# Nanobody variants against bacterial methionine–tRNA ligase

The target is methionine–tRNA ligase from bacteria, and the sequence shown may be a single domain of it.

Target: MTHNSEPLAATPQPQPDTTETPLITFDDFQNIQLKVAQIIHAEKIPDTDKLLKLTIQLGNEQRTLVAGIALSYLPENLINRYIIIVANLKPAKLRGVTSQGMLLAAKDENGLSLLTIDRPVTSGSSIG

Starting nanobody, with residues numbered straight along the chain: EVQLVESGGGLVQAGGSLRLSCVASGITIKNRFMAWYRQPPGNERDWVATINPEGTFYADSVKGRFTVSRDNAKNTLYLQMNSLEPEDTATYYCWDAKTKIWGQGTLVTVSS

Here is the predicted structure of the unmutated complex.
């Protein structure tokens, strides 16, 4: 059996064009508590371009979120709207405001689009 | 035609109480998302309290002192304001989320 003795060291191997994202388990997904929430009030956070302070209803609970959606949404147009949140995120403090979760939004070249419910369900409803 | 008419404002000493009313016509207030806002002199309109079918919600500055409620038979939204402070001086407005209609407001003045 003859073997060409030298690899093509001067010719780099091409990088694959595709990237695989690691898979998660169903149990991994279930560690994320997704909930329906309703926006009760929204206002700009002073001295910021992007940040809104949202007062939300989550079932029987009132929470505050900070969300970077001000370039896509006026506060007055958010009141009464339903959103999807990650309800079990560790709180984070942003510009002096404690955020108690994170809303979900889709993004493309045209901007942000909030995730919401298609048909009426109550605030605090689970998502699976 | 939808109308919201606030009443019950006036002059009150600090520490006092007032109850504001918002009488609705052209809509039925039962199970609606409705709110109270206020505009202090020379300032922007601020959120005060909200009622929806599932509960009541308050700005931090009024929590524990103000209570929003409704009487469906009278088609009237209320704001009970206790332990009033001079900082509560404002014109108070009723608002309906579905129609986006505002009332004309009622002035509350809290003297020290």
């Amino acid at each position: 059996m003859t073997h060409n003795s030298e690899p093509l060291a001067a010719t780099p191997q091409p990088q694959p064009d595709t990237t695989e994202t690691p898979l998660i388990t169903f149990d991994d997904f279930q560690n994320i508590q997704l909930k329906v929430a309703q926006i009760i009030h929204a206002e700009k956070i002073p001295d910021t371009d992007k940040l809104l302070k949202l007062t939300i209803q989550l079932g029987n609970e009132q929470r505050t979120l900070v969300a970077g959606i001000a370039l896509s949404y006026l506060p007055e147009n958010l009141i009464n709207r339903y959103i999807i949140i990650v309800a079990n995120l560790k709180p984070a403090k942003l510009r002096g405001v404690t955020s108690q979760g994170m809303l979900l939004a889709a993004k493309d070249e045209n901007g942000l689009s909030l995730l919401t419910i298609d048909r009426p369900v109550t605030s605090g409803s689970s998502i699976g | 035609e939808v109308q919201l008419v606030e009443s019950g404002g006036g002059l009150v000493q600090a520490g006092g109480s007032l109850r504001l009313s918002c009488v609705a016509s052209g809509i039925t207030i039962k199970n609606r998302f409705m709110a109270w806002y206020r505009q202090p002199p020379g300032n922007e309109r601020d959120w005060v309290a909200t009622i929806n079918p599932e509960g009541t919600f308050y700005a931090d500055s009024v929590k524990g002192r103000f209570t929003v409620s409704r009487d469906n038979a009278k088609n009237t939204l209320y704001l009970q304001m206790n332990s009033l402070e001079p900082e509560d001086t404002a014109t108070y407005y009723c608002w309906d989320a579905k129609t986006k209609i505002w009332g004309q407001g009622t002035l509350v003045t809290v003297s020290s």

All structures and binding changes below are computed by a model that scores predicted interfaces; none has been measured.

## F33Q/T50V

This variant swaps F33 in CDR1 for glutamine and T50 in CDR2 for valine. It is predicted to be a far poorer binder than the starting design, which stays the working design. F33 lies against Q38, I40, I79 and N80 of the target, and T50 touches target I40. With both replacements in place the model finds no placement it trusts, so the new side chains have no contacts to read. A likely reason is polarity: glutamine puts an amide where an oily ring sat beside I40 and I79. Valine is close to threonine in size, but its share of the loss can't be separated out.

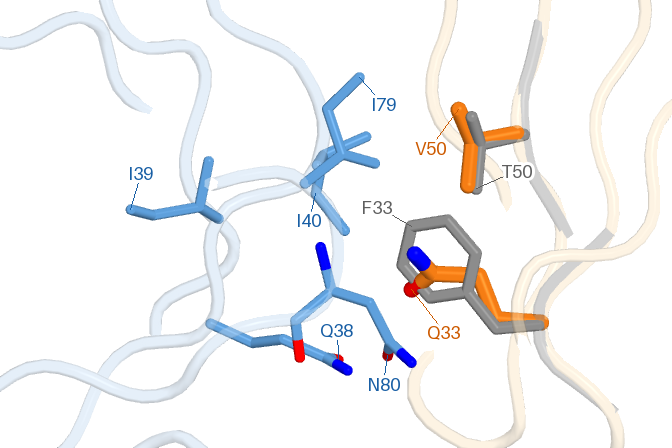
F33Q and T50V, with the old side chains in gray, the new ones in orange and target residues such as Q38, I40, I79 and N80 in blue, laid onto the earlier design's pose. In every panel, a dashed line is a polar contact in that particular model; the text goes by what most predictions agree on, which may be fewer bonds.

## F33Y/Y58D

F33 becomes tyrosine and Y58, late in CDR2, becomes aspartate. The pair is computed to be strongly unfavorable, and neither replacement is kept. In the working design F33 covers target residues Q38, I40, I79 and N80, while Y58 hydrogen-bonds to target Q62 through its backbone. The variant's docking is too uncertain to show whether either interaction survives. Aspartate still has a backbone that could make such a bond, so the more probable trouble is the added polarity: a hydroxyl at 33, and a negative charge in place of an aromatic ring at 58. Which of the two matters more is left open.

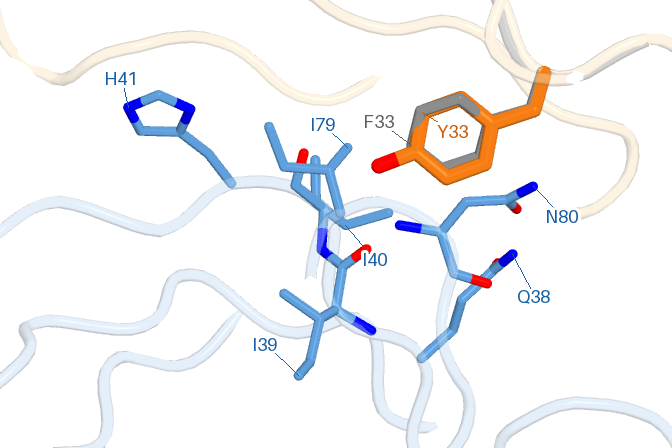
F33Y laid onto the earlier design's pose, with target residues Q38, I40, H41, I79 and N80 among those drawn.

## Y58F/A97L

Here Y58 loses only its hydroxyl, and A97 in CDR3 grows into leucine. The variant is more likely to bind, by the model, and both replacements carry forward into the working design. F58 keeps the backbone hydrogen bond to target Q62. A97 touches only target N80, whereas L97 reaches both N80 and I79. Elsewhere, the binder's D60 gains a salt bridge with target K53. There are losses too: F33 and N52 both let go of target Q38, and W47 gives up target I40. The larger oily side chain at 97 probably helps by covering more of I79, though the two replacements arrive together and the gain can't be assigned to either.

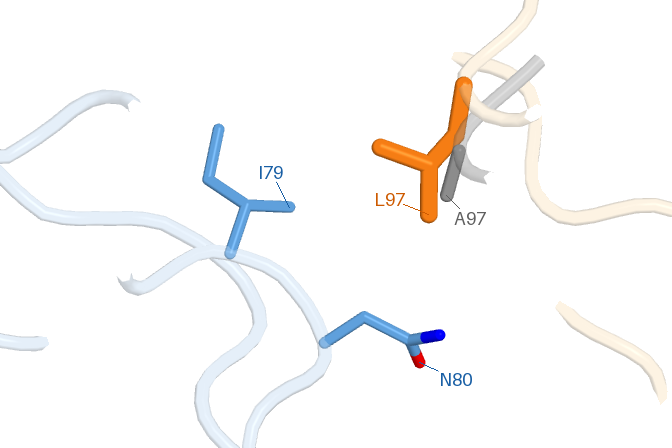
A97L beside target residues I79 and N80.

## F33W/F57L

Tryptophan replaces F33, and leucine replaces F57 in CDR2. This variant is much less likely to bind, by the model, and the working design is unchanged. F33 now rests on target I40, I79 and N80, and F57 sits against I40, Q57 and Q62. The model can't settle on how the variant docks, so it is unclear what either new side chain would touch. Both are still hydrophobic, so loss of oiliness is a weak explanation. Shape is a better guess: position 33 gains bulk while position 57 loses its aromatic ring.

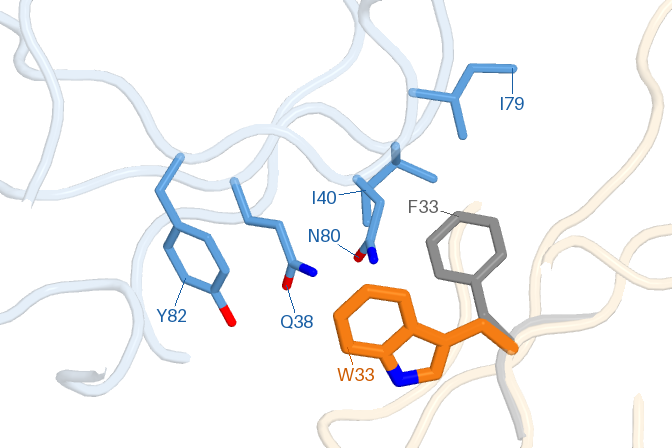
F33W laid onto the earlier design's pose, near target residues Q38, I40, I79, N80 and Y82.

## N52V/F57D

Both replacements fall in CDR2: N52 becomes valine and F57 becomes aspartate. Together they are predicted to be severely damaging, and the working design stands. N52 hydrogen-bonds to target Q57, and F57 lies against target I40, Q57 and Q62. No reliable complex emerges for the variant. The chemistry of each swap runs against its surroundings, since valine's side chain can't hydrogen-bond and aspartate brings a charge to a spot that an aromatic ring had shared with I40. Either could be enough, and the pairing doesn't say which.

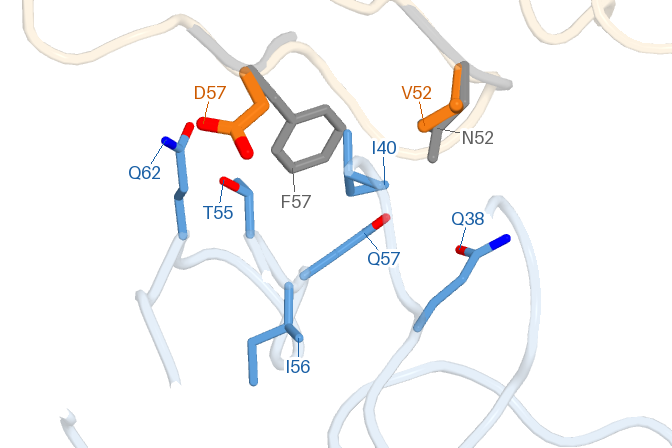
N52V and F57D laid onto the earlier design's pose, with target residues Q38, I40, Q57 and Q62 among those drawn.

## F33W/F57G

Tryptophan returns at position 33, this time with glycine at 57. The variant is a poorer predicted binder by a clear margin, though not a collapse, and it is not carried forward. The model does place this one with confidence. W33 holds target I40, I79 and N80 and adds Q38. G57, with no side chain to offer, only grazes I40 and Q62 and loses Q57. Around them, W47 regains target I40, E54 hydrogen-bonds to target Y82 and touches T122, and T50 drops I40. Several contacts are gained, yet the prediction still falls, which suggests that they don't make up for the missing ring at 57. A cost from the tryptophan itself can't be excluded.

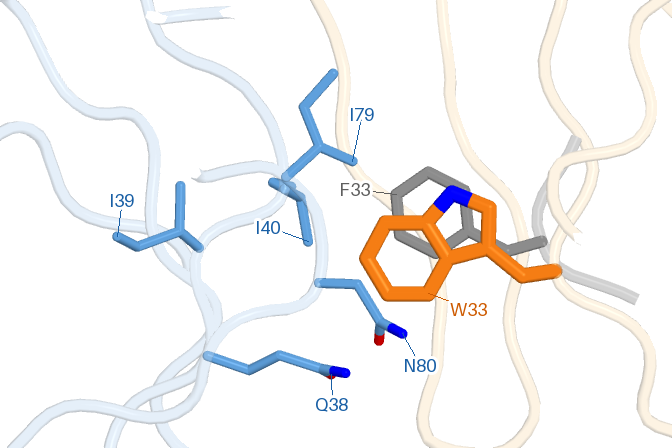
F33W among target residues Q38, I40, I79 and N80.

## N52I/F57H

N52 becomes isoleucine and F57 becomes histidine. The pair is expected to reduce affinity sharply, so the working design keeps both original residues. N52 supplies a hydrogen bond to target Q57, and F57 covers I40, Q57 and Q62 on the target. The variant has no dependable docked structure. Isoleucine, like valine before it, has no side-chain group to replace that hydrogen bond. Histidine keeps an aromatic ring but a smaller and more polar one, so a ring alone may not be sufficient at 57. That reading stays tentative because N52 changes at the same time.

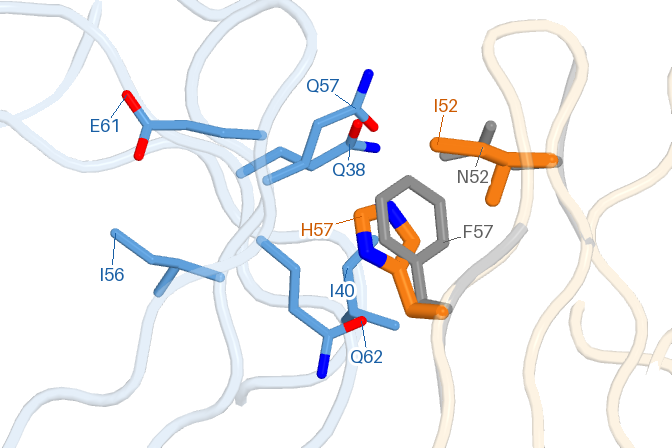
N52I and F57H laid onto the earlier design's pose, near target residues Q38, I40, Q57, E61 and Q62.

## F33Y/F57G

This variant pairs tyrosine at 33 with glycine at 57. It is computed to be highly unfavorable, and the working design is kept. F33 meets target I40, I79 and N80, while F57 meets I40, Q57 and Q62. The comparison with F33W/F57G is useful because only the residue at 33 differs. With tryptophan there, the model still docks the complex and the drop is moderate; with tyrosine, it has no convincing arrangement and the drop is large. Next to G57, then, tyrosine looks the worse choice. Its hydroxyl beside the oily I40 and I79 is a plausible cause.

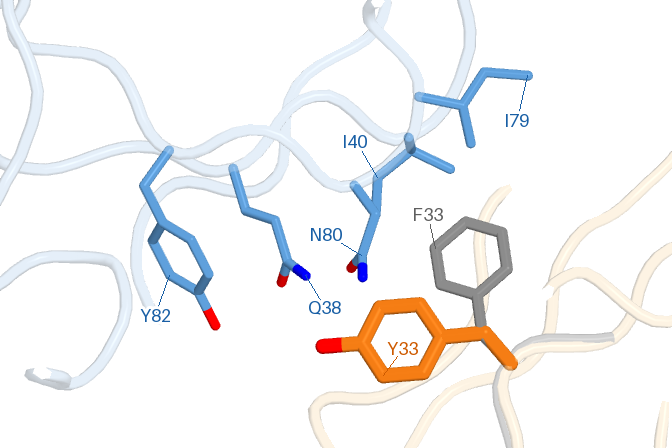
F33Y laid onto the earlier design's pose, with target residues Q38, I40, I79, N80 and Y82.

## F33Y/F58Y

F33 is again replaced by tyrosine, and F58 goes back to the tyrosine of the starting design. The variant is a far poorer predicted binder than the working design, which keeps phenylalanine at both positions. F33 rests on target I40, I79 and N80, and F58 makes its backbone hydrogen bond to target Q62. Neither interaction can be checked in the variant, whose docking stays unresolved. Y58 was present in the starting design, which did have a well-defined predicted interface, so F33Y is the likelier culprit. Still, Y58 has not been tried alone beside L97, so this is an inference.

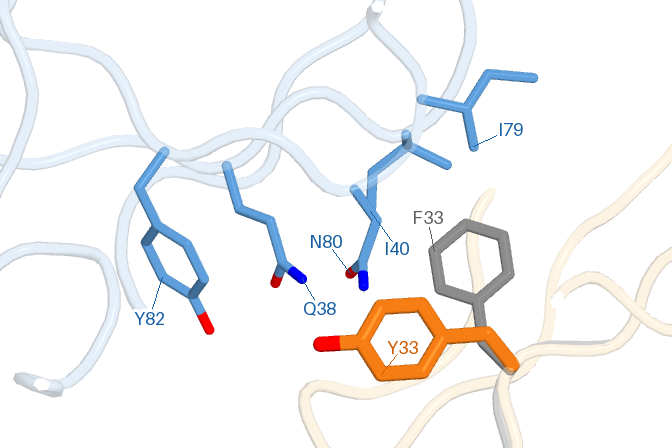
F33Y laid onto the earlier design's pose, beside target residues Q38, I40, I79, N80 and Y82.

## T50I/F57Y

T50 becomes isoleucine and F57 becomes tyrosine, both in CDR2. The model rates this variant much less likely to bind, and neither replacement is adopted. T50 touches target I40, and F57 covers that same isoleucine along with Q57 and Q62. The model offers no credible pose to show how the new pair would sit. Isoleucine is larger than threonine and tyrosine is larger than phenylalanine, so crowding around I40 is one possible reason. Tyrosine's extra polarity is another difference that can't be set aside.

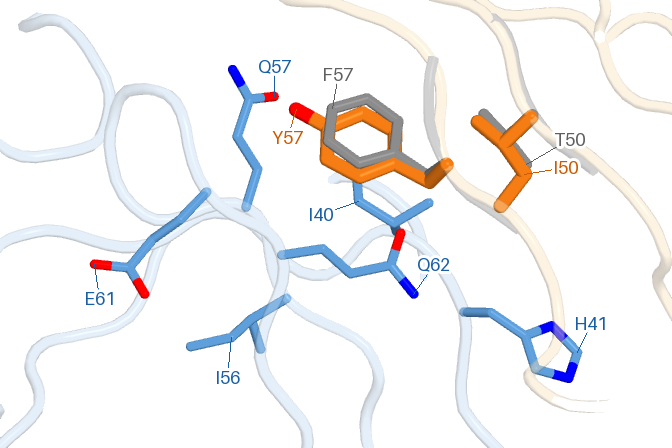
T50I and F57Y laid onto the earlier design's pose, with target residues I40, H41, Q57, E61 and Q62 among those drawn.

## F57I/L97F

F57 becomes isoleucine, and L97 in CDR3 becomes phenylalanine. Together they are predicted to be very damaging, so F57 and L97 both stay. F57 sits against target I40, Q57 and Q62; L97 sits against I79 and N80. The variant's interface can't be modelled with any assurance. All the residues involved are hydrophobic, so the likely issue is shape: an aromatic ring is lost in CDR2 while a bulkier one is added in CDR3. The result doesn't tell which change does the harm.

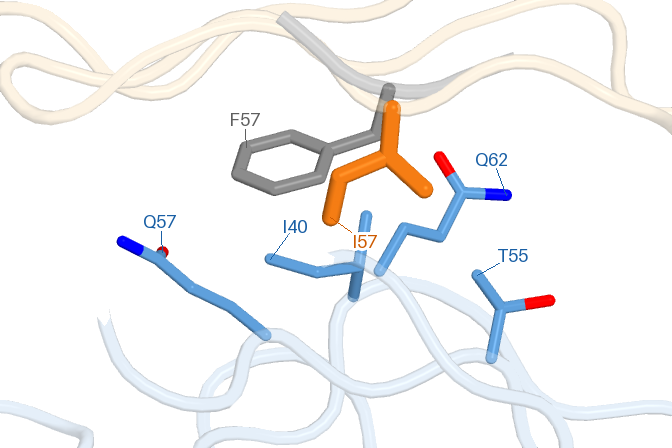
F57I laid onto the earlier design's pose, near target residues I40, T55, Q57 and Q62.

## T56G/F57L

Two neighbors in CDR2 change, T56 to glycine and F57 to leucine. Affinity is expected to fall steeply, and the working design remains as it was. T56 has only a light contact with target Q62, while F57 has the broader one with I40, Q57 and Q62. Once more the predicted complex is too unsure to interpret. Judged by contacts alone, F57 has more to lose, and leucine can't supply an aromatic surface. Glycine may add to the problem by making the loop more flexible, so the blame remains shared.

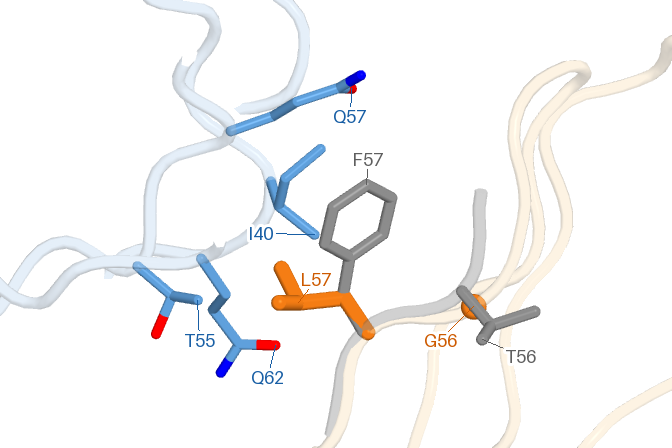
T56G and F57L laid onto the earlier design's pose, beside target residues I40, T55, Q57 and Q62.

## F33V/E54T

F33 shrinks to valine in CDR1, and E54 in CDR2 becomes threonine. This variant is a better predicted binder, and the working design now carries V33 and T54 along with F58 and L97. The contacts only partly account for it. F33 had covered target I40, I79 and N80, yet V33 does little more than brush N80. T54 keeps the hydrogen bond to target Q57 that E54 made, without the negative charge. W95 in CDR3 gains contact with target I79, which may offset some of what is lost at 33. The credit can't be divided between the two replacements, but the result does show that a large aromatic at 33 isn't essential to a good prediction.

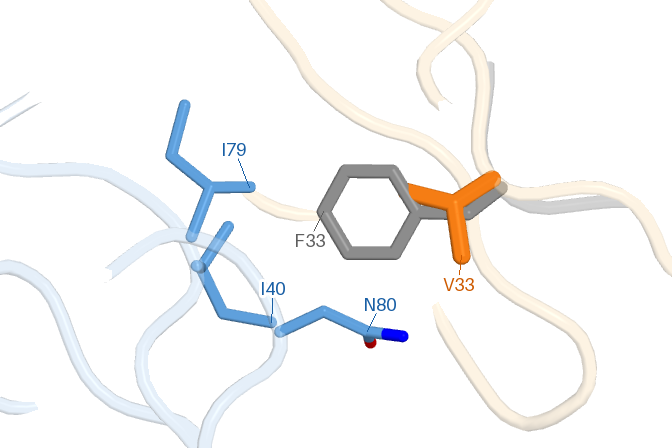
F33V near target residues I40, I79 and N80.

## N52V/F58L

N52 is replaced by valine and F58 by leucine. The variant is much less likely to bind, by the model, and both residues revert. N52 hydrogen-bonds to target Q57, while F58 uses its backbone to hydrogen-bond to target Q62. The model reaches no firm answer on how the variant docks. Valine removes the side-chain group that could bond to Q57, which is the plainest chemical loss here. Leucine still has a backbone for Q62 but lacks the aromatic ring, so it may contribute as well.

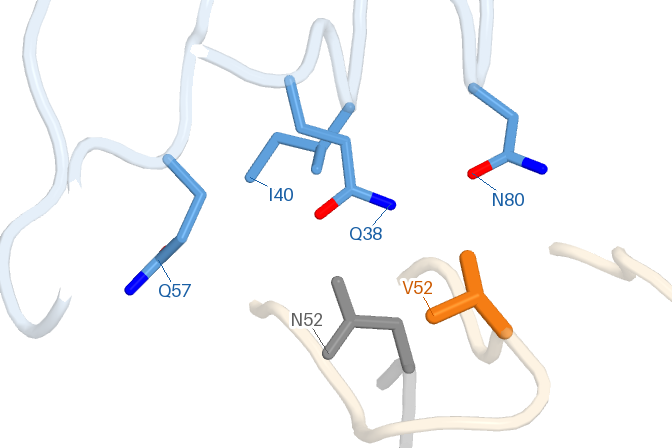
N52V with target residues Q38, I40, Q57 and N80.

## V33N/F57V

V33 becomes asparagine and F57 becomes valine. This is computed to be strongly unfavorable, and the working design keeps V33 and F57. V33 makes only slight contact with target N80, so few contacts are at stake there. F57 has much more, with I40, Q57 and Q62 all against it. The variant can't be docked with confidence. Valine is oily but much smaller than phenylalanine and has no ring, so it would probably cover less of this patch. Asparagine's polarity could also hurt, and the pair doesn't resolve the matter.

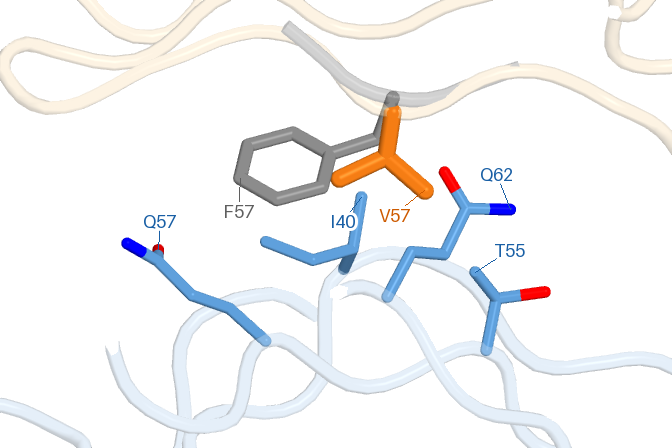
F57V laid onto the earlier design's pose, with target residues I40, T55, Q57 and Q62.

## T56D/L97F

T56 becomes aspartate in CDR2, and L97 becomes phenylalanine in CDR3. The pair is predicted to be badly damaging, and neither replacement is retained. T56 touches target Q62 only lightly, whereas L97 lies against target I79 and N80. There is no trustworthy pose for the variant. Phenylalanine at 97 fares badly here as it does beside F57I, which hints that the ring is too bulky for this position. The new negative charge at 56 is an equally open suspect.

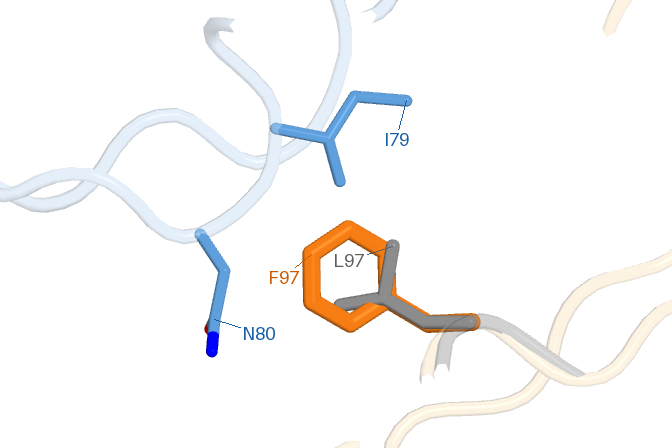
L97F laid onto the earlier design's pose, beside target residues I79 and N80.

## N52G/T56Q

N52 loses its side chain to glycine, and T56 lengthens into glutamine. The variant is a far poorer predicted binder, and the working design holds. N52 hydrogen-bonds to target Q57, and T56 has a marginal contact with target Q62. The modelled complex is too ill-defined to show what glutamine would reach. Glycine has no side chain with which to hold Q57, which is the simplest explanation, although the longer residue at 56 may also disturb the loop.

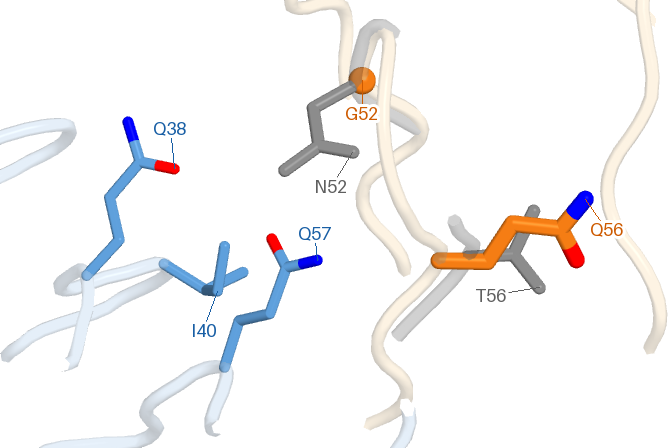
N52G and T56Q laid onto the earlier design's pose, near target residues Q38, I40 and Q57.

## T56V/F57Y

T56 becomes valine and F57 becomes tyrosine. The pair is expected to reduce affinity greatly, so both original residues stay. T56 only skims target Q62, while F57 lies against target I40, Q57 and Q62. The model again lacks a pose it can stand behind. Tyrosine differs from phenylalanine by one hydroxyl, and it has now done poorly with two different partners, which suggests that the extra polar group is unwelcome at 57. T56V was never tried alone, so some doubt remains.

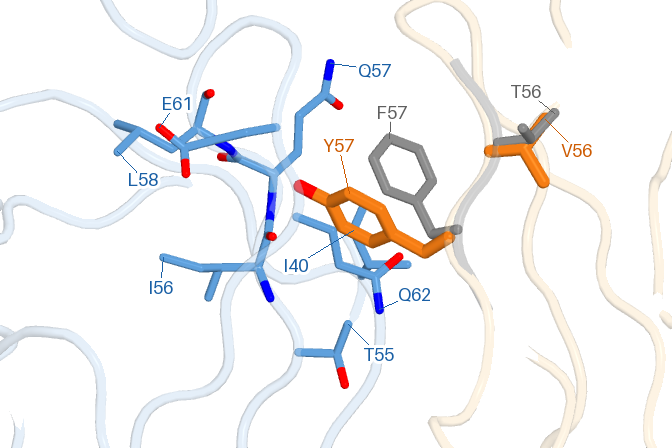
T56V and F57Y laid onto the earlier design's pose, with target residues I40, T55, Q57, E61 and Q62 among those drawn.

## T50S/T54V

T50 becomes serine, and T54 becomes valine. The variant is predicted to be a much worse binder, and the working design is unchanged. T50 touches target I40, and T54 hydrogen-bonds to target Q57. What becomes of these contacts is unknown, as the model places the variant without conviction. Valine nearly matches threonine in size but can't hydrogen-bond through its side chain, so losing the link to Q57 is a reasonable explanation. Serine also gives up a methyl group beside I40, and its effect is not separated.

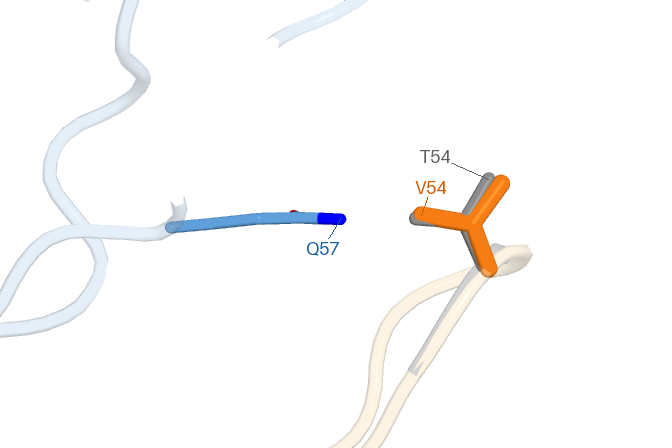
T54V laid onto the earlier design's pose, beside target residue Q57.

## Final design

The best predicted binder is the working design with F33V, E54T, Y58F and A97L. It is computed to be more favorable than the starting nanobody.

Final nanobody: EVQLVESGGGLVQAGGSLRLSCVASGITIKNRVMAWYRQPPGNERDWVATINPTGTFFADSVKGRFTVSRDNAKNTLYLQMNSLEPEDTATYYCWDLKTKIWGQGTLVTVSS

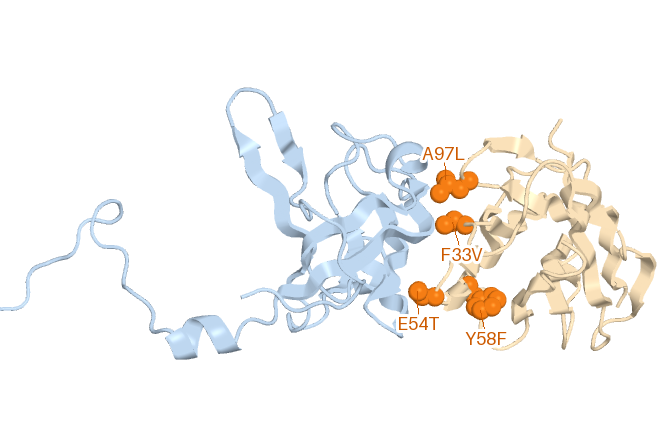
The whole final complex, with the target in pale blue, the binder in pale orange and the side chains that differ from the start as orange spheres.

## What this target wants from a binder

The predictions favor a CDR2 that combines one large oily ring with well-placed polar groups. F57 is the center of it, lying against target I40, Q57 and Q62. Leucine, isoleucine, valine, glycine, aspartate, histidine and tyrosine all do worse there, always alongside a second change, so phenylalanine is the residue to keep.

Target Q57 favors hydrogen-bonding partners. N52 provides one, and no variant with valine, isoleucine or glycine in its place does well. Position 54 provides another: threonine serves in the final design, while valine appears only in a variant that fails. T50, against target I40, is best left alone, since valine, isoleucine and serine all come with large predicted losses. The same holds for T56 despite its slight contact, although its partners in those variants may be responsible.

At 58, phenylalanine is the predicted choice, with its backbone bonded to target Q62. Tyrosine is workable in the starting design, while aspartate and leucine occur only in poor variants. In CDR3, a mid-sized oily residue suits position 97: leucine reaches target I79 and N80, and phenylalanine fails in both its pairings.

Position 33 is better small and oily than polar. Valine sits in the best design, while glutamine, asparagine and tyrosine all appear in variants that fall far, and tryptophan brings no gain. W47 against target H41 and T55, W95 against I79, and D60 paired with the positive charge of K53 complete the predicted interface. None of these three has been varied, so keeping them is a cautious choice, not a tested one.